# Fitting a nanobody to a Pam3 gp18 plug domain

How does a binder hold a surface where greasy side chains lie among polar groups and exposed backbone? It has to cover the hydrocarbon without stranding groups that would otherwise hydrogen-bond to water. That is the problem at this site on a cyanophage baseplate Pam3 plug gp18 domain-containing protein from Acetobacteraceae.

Target sequence: MIQIPLIPTPSQTMNVVLNQQSYRLDLYQRSTGLYLNLWRNSAMIVSGALCQNKNPIIHASYLGIGGDLLFIDTLGNDDPRYDGLGSRFILVFIAAGEKQ

Starting nanobody (VHH): QVQLVESGGGLVQAGGSLRLSCAASGSISSINIMGWYRQAPGKERELVAAITSSGSSLYADSVKGRFTISRDNAKNTVYLQMNSLKPEDTAVYYCNFLNIAYRGGPVAADRYWGKGTPVTVSS

Computed backbone of the complex, before any changes:
């Protein structure tokens, strides 16, 4: 299980390494919530997924990512918002078959 | 389980400083959040500061610029350096530990509390 570092801005894009493979991750705030895109190479494999507290973002093992992304509210049970990213709202990756 | 041992409270004059410590022991995951909450008489418990195991911190607005949270991951210990103390900082300060664990099922976010450490700031 790893934490993906974030900054508290309405929009950000970063490269992340998940299960030894590189991805591009977009996060963007809308009035309806925080949304995530995930890119592998030049293909968007996850498009506009709504980010919710403790709810896996990817859901689909057929994408070959070998795990899932989810947000944790460290202070309560709210869905993530841009102004708390990286501190109140942390993004974690949990590899498939990982035990803690 | 996680156990918390707090220290460092007491009585101090306004403008003074105190340093709180809280050591965690037990079943500690690699992703955890340590922090401090406080409760003044007749008030609800409120966040003071928190820090993730990766070193990201957040502060209540009322303490920004005066308090500094830090941690020693090797000792699983969080520190709160409280400077420029004011009478309104008078409260019982509680260590808080959030353990993010995965055991092959849903992610568990287990929260633990210390016994509390009184801080009194006299004018």
């Amino acid at each position: 299980m790893i934490q993906i570092p974030l900054i508290p801005t309405p929009s950000q894009t970063m490269n992340v390494v998940l299960n030894q493979q590189s991805y591009r991750l977009d996060l963007y705030q809308r009035s309806t919530g925080l949304y995530l895109n995930l890119w592998r190479n030049s293909a968007m494999i996850v498009s506009g997924a709504l980010c919710q507290n403790k709810n896996p973002i990817i859901h689909a093992s057929y994408l070959g990512i070998g795990g899932d992304l989810l947000f944790i509210d460290t202070l309560g049970n709210d869905d993530p918002r841009y102004d708390g990213l990286g501190s109140r709202f942390i993004l974690v990756f949990i590899a498939a078959g990982e035990k803690q | 389980q996680v156990q918390l041992v707090e220290s460092g409270g007491g009585l101090v004059q306004a403008g003074g400083s105190l340093r709180l410590s809280c050591a965690a022991s037990g079943s500690i995951s690699s992703i955890n959040i340590m922090g401090w909450y406080r409760q003044a008489p007749g008030k609800e418990r409120e966040l003071v500061a928190a820090i993730t195991s990766s070193g990201s911190s957040l502060y209540a607005d009322s303490v920004k610029g005066r308090f500094t949270i830090s941690r020693d991951n090797a000792k699983n210990t969080v520190y709160l350096q409280m400077n420029s103390l004011k009478p309104e900082d008078t409260a019982v300060y509680y260590c808080n530990f959030l353990n993010i664990a995965y055991r092959g099922g849903p992610v568990a976010a287990d929260r633990y509390w210390g016994k509390g450490t009184p801080v009194t700031v006299s004018s």

All structures and outcomes here come from computation, with nothing measured at the bench. Numbering runs sequentially along each chain and follows no antibody scheme.

At the start, the binder's CDR1 covers the target's N-terminus and reaches V92 and T74, while CDR2 meets Q3 and the G86–R88 loop. CDR3 touches M1, T74 and the strand residues L70, I72 and I94, and the binder's framework L47 rests on target L75. Each design mutates the best one so far, the incumbent, and is compared with it. Mutations are always in the binder.

## 1. S56R

S56 in CDR2 hydrogen-bonds to the backbone of target G86. The S56R variant should bind about as well as the incumbent, so it is not kept.

The arginine lies against G86 and reaches the backbone of target L6 for a new hydrogen bond. Binder V107 gains contact with I94, but binder S54 loses its bond to Q3. The gains and losses probably cancel.

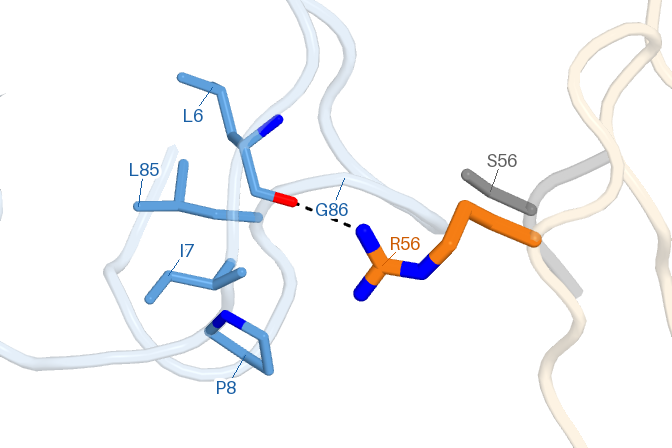
S56R near target L6, I7, P8, L85 and G86, with the old side chain gray, the new one orange and target residues blue. Each close-up shows one of several predicted models, with close polar atoms joined by dashes; a bond that most other predictions lack is treated as absent in the text.

## 2. Y102Q and R111H

In CDR3, Y102 rests on target I94 and R111 hydrogen-bonds to the backbone of target T74. With both mutations, binding is expected to fall far below the incumbent's.

No reliable pose emerges. Glutamine offers less nonpolar surface than tyrosine, and histidine lacks arginine's reach, so either could be responsible.

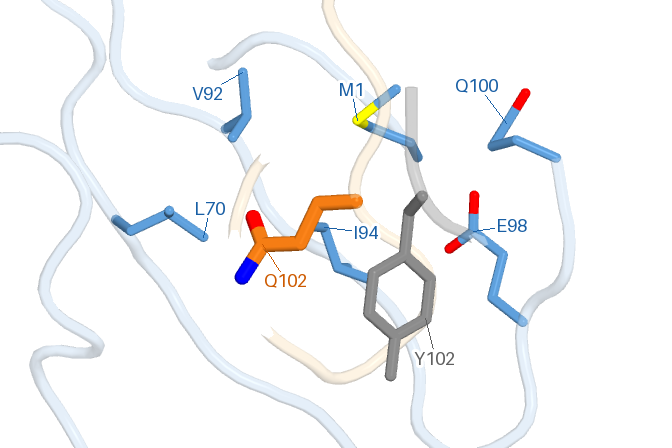
Y102Q, laid onto the earlier pose, near target M1, L70, V92, I94, E98 and Q100.

## 3. L58S and R111Q

L58 in CDR2 sits against target S87 and R88, while R111 has its bond to the T74 backbone. In the prediction, this pair seems to hurt binding.

The binder cannot be placed with confidence. Serine would cover less of the target loop, and glutamine may fall short of T74, but the effects cannot be separated.

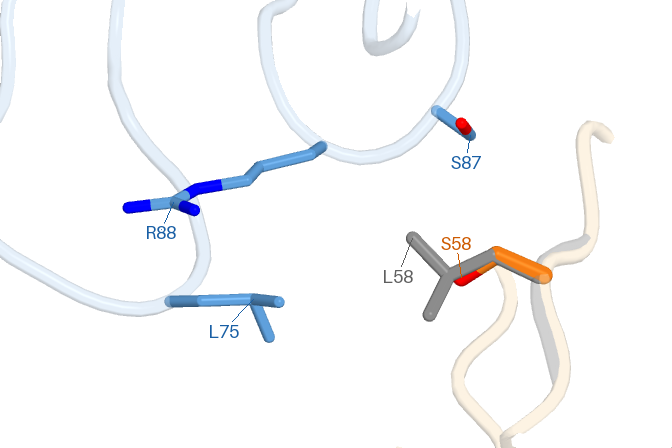
L58S, overlaid on the earlier pose, beside target L75, S87 and R88.

## 4. L58S and R103T

L58, the neighbor of target S87 and R88, now changes alongside CDR3's R103, which has no steady target contact. Predicted binding drops.

The pose is again uncertain. Suspicion falls on L58S, which is common to this design and the previous one, though it is never tested alone.

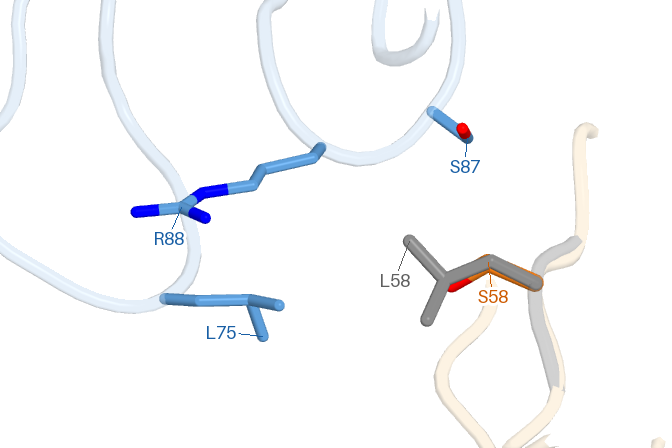
L58S beside target L75, S87 and R88, with the variant placed on the earlier pose.

## 5. T52N and L58I

T52 in CDR2 only grazes target Q3, G86, S87 and I90, and L58 leans on S87 and R88. This variant should bind more tightly, and it becomes the incumbent.

N52 hydrogen-bonds to the G86 backbone, and I58 contacts L75 and R88, although binder S54 loses its bond to Q3. An amide suits exposed backbone, and isoleucine's branching may suit the space beside L75. Either or both could explain the gain.

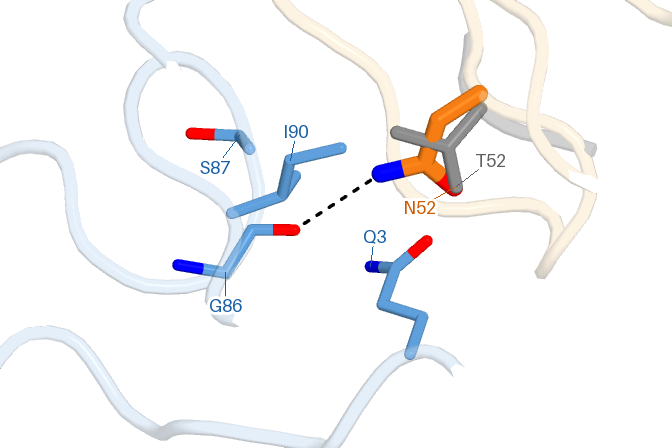
T52N among target Q3, G86, S87 and I90.

## 6. S54G and I100N

S54 in CDR2 now just brushes target Q3, while I100 in CDR3 lies against target M1. With these mutations, binding is expected to decrease sharply.

There is no dependable pose to inspect. Asparagine puts a polar amide beside a greasy methionine, which seems the likelier problem, but glycine could also loosen CDR2.

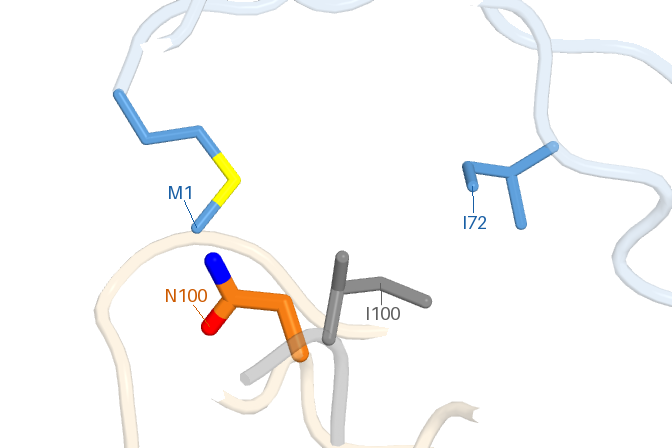
I100N, laid onto the earlier pose, next to target M1 and I72.

## 7. A109L

A109 in CDR3 makes only glancing contact with target K54. A109L seems to help predicted binding a great deal, and this design takes over as incumbent.

The leucine reaches both K54 and I72, and binder I100 also settles against I72. Leucine probably fills space that alanine leaves open, covering a hydrophobic strand residue and perhaps the hydrocarbon stem of the lysine. As the only mutation, it earns the credit.

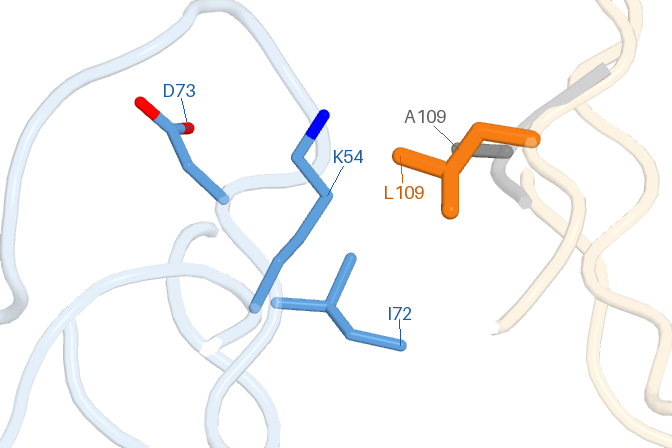
A109L beside target K54, I72 and D73.

## 8. A50L and L98F

A50 in CDR2 is at the edge of contact with target L75, and L98 in CDR3 presses on target T74. Given both mutations, modelled binding drops steeply.

L50 and F98 both touch T74, and the pose shifts. Binder I33 moves from T74 to M1, while binder I31 leaves I2 and Q3 and picks up I94 and E98. The added bulk around T74 likely pushes the nanobody out of register.

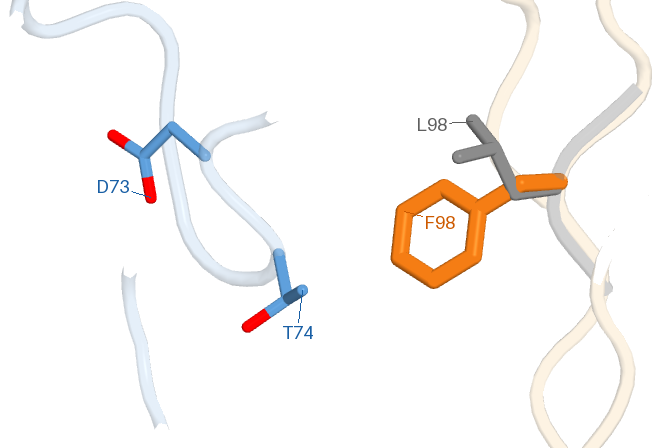
L98F near target D73 and T74, with the old binder laid onto the new pose.

## 9. S54N

S54 lightly touches target Q3 and G86. The S54N variant should bind about as well as the incumbent, which stays.

Asparagine also just skims Q3. This position seems peripheral enough that exchanging small, neutral polar residues changes little.

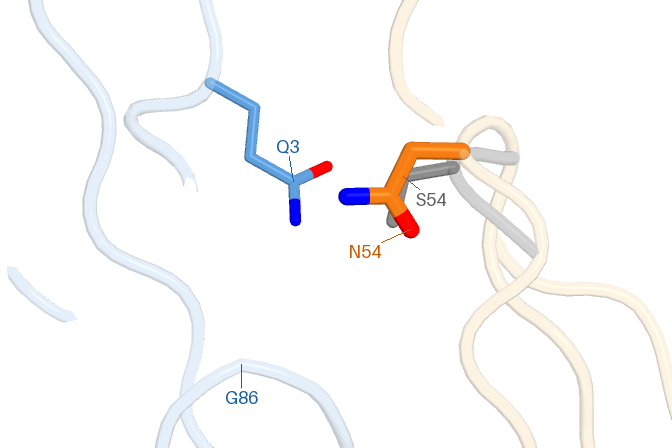
S54N near target Q3 and G86.

## 10. L98Y

L98, which contacts target T74, now changes on its own. With L98Y, binding is expected to fall well below the incumbent's.

The variant has no trustworthy pose. Together with design 8, this suggests that the space against T74 accommodates leucine but not an aromatic ring.

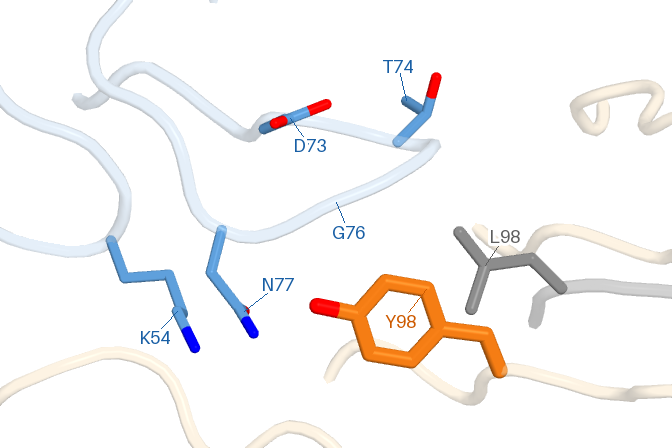
L98Y with target K54, D73, T74, G76 and N77.

## 11. S54D and A101N

S54 skims target Q3 and G86, and A101 in CDR3 skims target M1. The pair seems to hurt binding in the model.

Both new residues remain marginal to the interface. Elsewhere, binder L109 loses K54, and a backbone hydrogen bond that the incumbent makes between binder Y102 and target Q100 disappears. CDR3 may be disturbed, but the local contacts do not show which mutation is responsible.

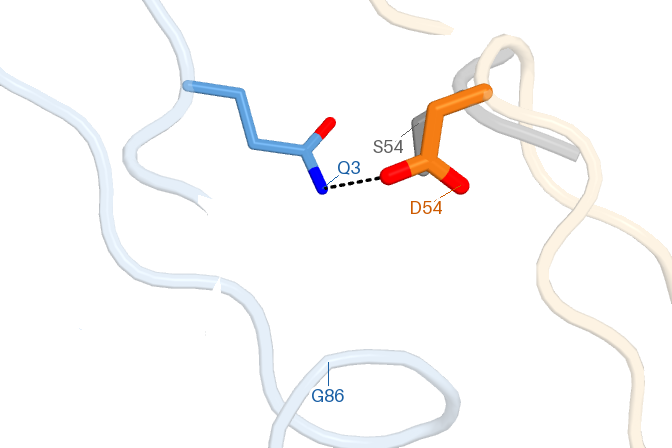
S54D near target Q3 and G86.

## 12. R103K

R103 has only a faint contact with target K99. Given R103K, predicted binding stays level, and the incumbent is unchanged.

The lysine just brushes target Q100. Keeping the same charge at the rim of the interface plausibly gives up little and adds little.

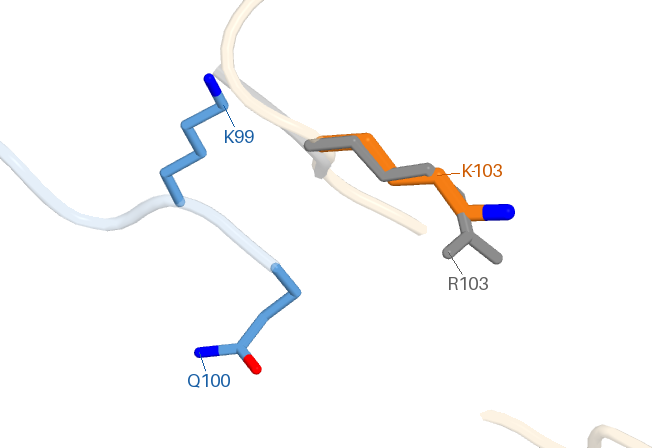
R103K near target K99 and Q100.

## 13. I58Y

In the incumbent, I58 nestles against target L75, S87 and R88. The I58Y variant should bind less tightly.

Tyrosine keeps only L75, and the backbone bond from binder Y102 to target Q100 is also lost. A flat ring apparently fits this loop less well than a compact aliphatic group does.

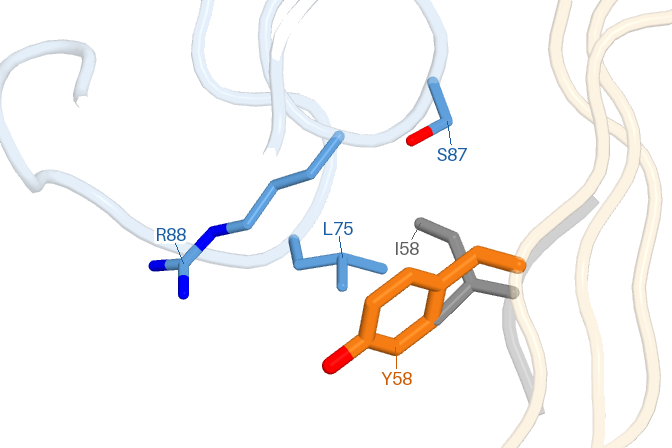
I58Y beside target L75, S87 and R88.

## 14. I100L and G104S

I100 spans target M1 and I72, while G104 in CDR3 hardly reaches target E98. With both mutations, binding is expected to decrease greatly.

L100 keeps M1 but loses I72. S104 takes over the backbone bond to target Q100 from binder Y102, which gains contact with K99. Isoleucine's shape may matter as much as its hydrophobicity, though replacing a flexible glycine could also strain the loop.

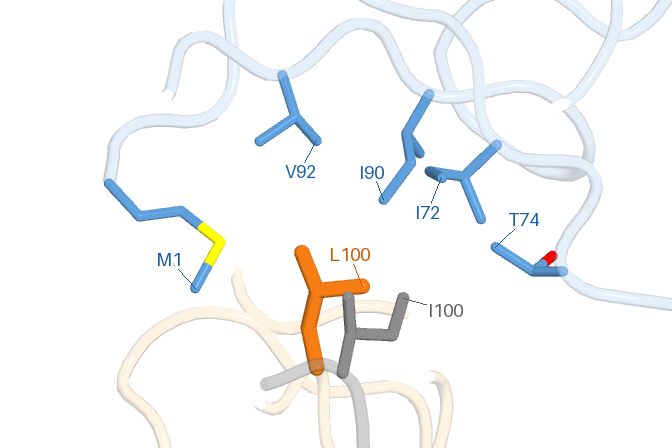
I100L among target M1, I72, T74, I90 and V92.

## 15. I33F and I100T

I33 in CDR1 rests on target T74, and I100 on M1 and I72. The prediction is that this pair hurts binding badly.

No convincing pose is found. Phenylalanine could crowd T74, while threonine keeps isoleucine's branching but is smaller and more polar. Either could be costly.

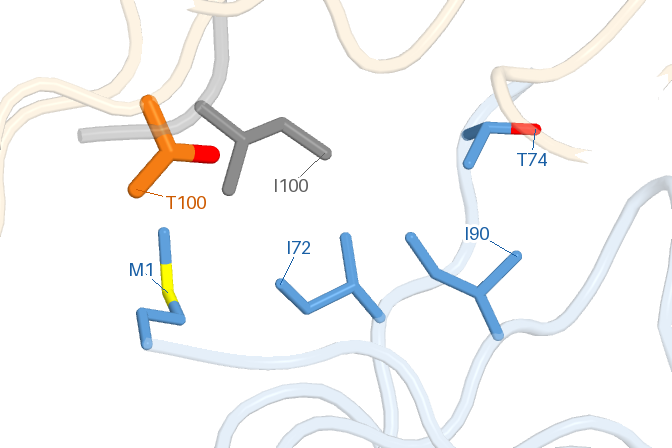
I100T, overlaid on the earlier pose, with target M1, I72, T74 and I90.

## 16. I31W and V107Y

I31 in CDR1 covers target M1, I2 and Q3, and V107 in CDR3 touches target L70. Computed binding drops by a wide margin.

The nanobody shifts. W31 contacts M1, I94 and K99 and hydrogen-bonds to E98. Y107 contacts P56, L70 and I94, and hydrogen-bonds to D68 and the K54 backbone. Binder Y37 also engages T74 and L75.

However, binder I33 loses T74, L47 loses L75, and N52 loses its bond to G86. The large rings seem to gain their contacts at the expense of a better overall fit.

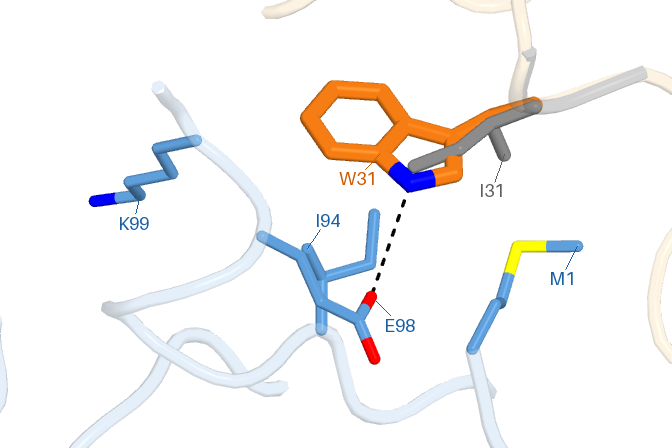
I31W near target M1, I94, E98 and K99, with the old binder laid onto the new pose.

## 17. I31R and N52S

I31 lies along target M1, I2 and Q3, and N52 bonds to the G86 backbone. This variant should bind far less tightly than the incumbent.

Its placement is unresolved. Arginine brings charge to a largely nonpolar contact, and serine may be too short to reach G86. Both explanations remain open.

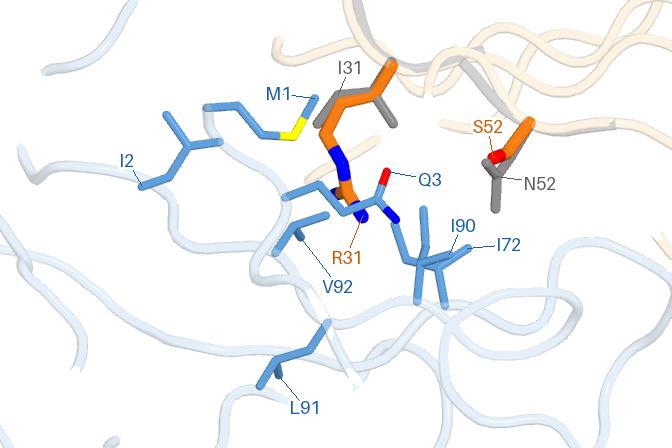
I31R and N52S, laid onto the earlier pose, with target M1, I2, Q3, I72, I90, L91 and V92.

## 18. S56R and Y102L

S56 bonds to the G86 backbone and touches S87. Y102 contacts target I94 and E98 and shares a backbone bond with Q100. With both mutations, binding is expected to increase, making this the new incumbent.

R56 bonds to the L6 backbone and lies along G86 and S87. L102 gives up the Q100 bond but keeps I94 and E98 and adds M1, probably extending the hydrophobic contact. It is tempting to credit leucine, since S56R alone is neutral in design 1, but the background has changed and Y102L is never isolated.

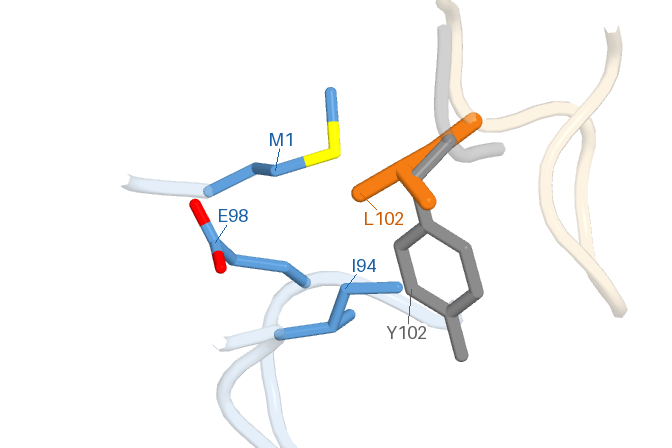
Y102L beside target M1, I94 and E98.

## 19. L98V and I100Y

L98 contacts target T74, and I100 bridges M1 and I72. These mutations seem to hurt predicted binding severely.

The model gives no firm pose. Valine may leave a gap at T74, and tyrosine may be too bulky between M1 and I72, but neither can be singled out.

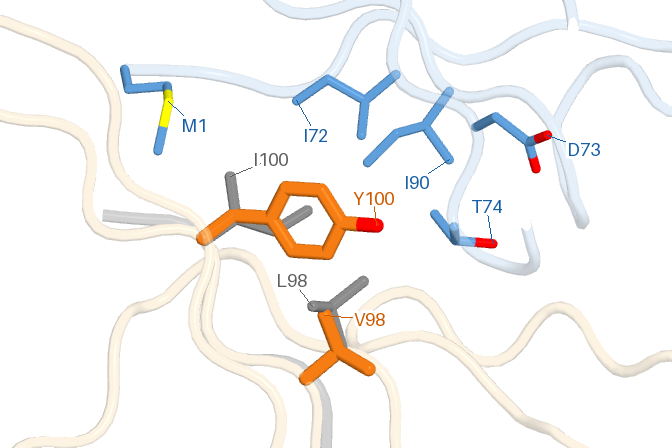
I100Y and L98V, overlaid on the earlier pose, with target M1, I72, D73, T74 and I90.

## What this target wants

The best overall is design 18, carrying T52N, S56R, L58I, Y102L and A109L. It has a confidently modelled interface and is predicted to bind far better than the start.

Final sequence: QVQLVESGGGLVQAGGSLRLSCAASGSISSINIMGWYRQAPGKERELVAAINSSGRSIYADSVKGRFTISRDNAKNTVYLQMNSLKPEDTAVYYCNFLNIALRGGPVALDRYWGKGTPVTVSS

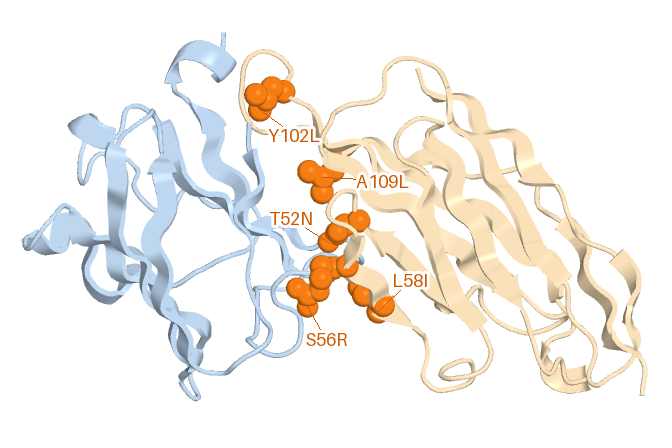
The final complex, with the target pale blue, the binder pale orange and side chains that differ from the start as orange spheres.

The predictions favor medium-sized aliphatic side chains over the target's hydrophobic surface. Binder I31 covers the N-terminus, I100 bridges M1 and I72, L102 spans M1, I94 and E98, and V107 meets L70 and I72. L109, also against I72, is the clearest single gain. Binder I33 and L98 hold T74, while L47 and I58 hold L75, with I58 extending to S87 and R88.

The favored polar contacts go to target backbone, with binder N52 bonding to G86, R56 to L6 and R111 to T74. At the rim, binder position 54 tolerates serine or asparagine, and 103 tolerates arginine or lysine.

The predictions argue most directly against tyrosine at binder positions 58 and 98. Every design that replaces I31, I100 or R111, or puts serine at 58, also fares worse, though always with a second mutation present. Above all, they favor filling gaps with compact hydrophobic groups while avoiding bulk that displaces the nanobody from T74, L75 and G86.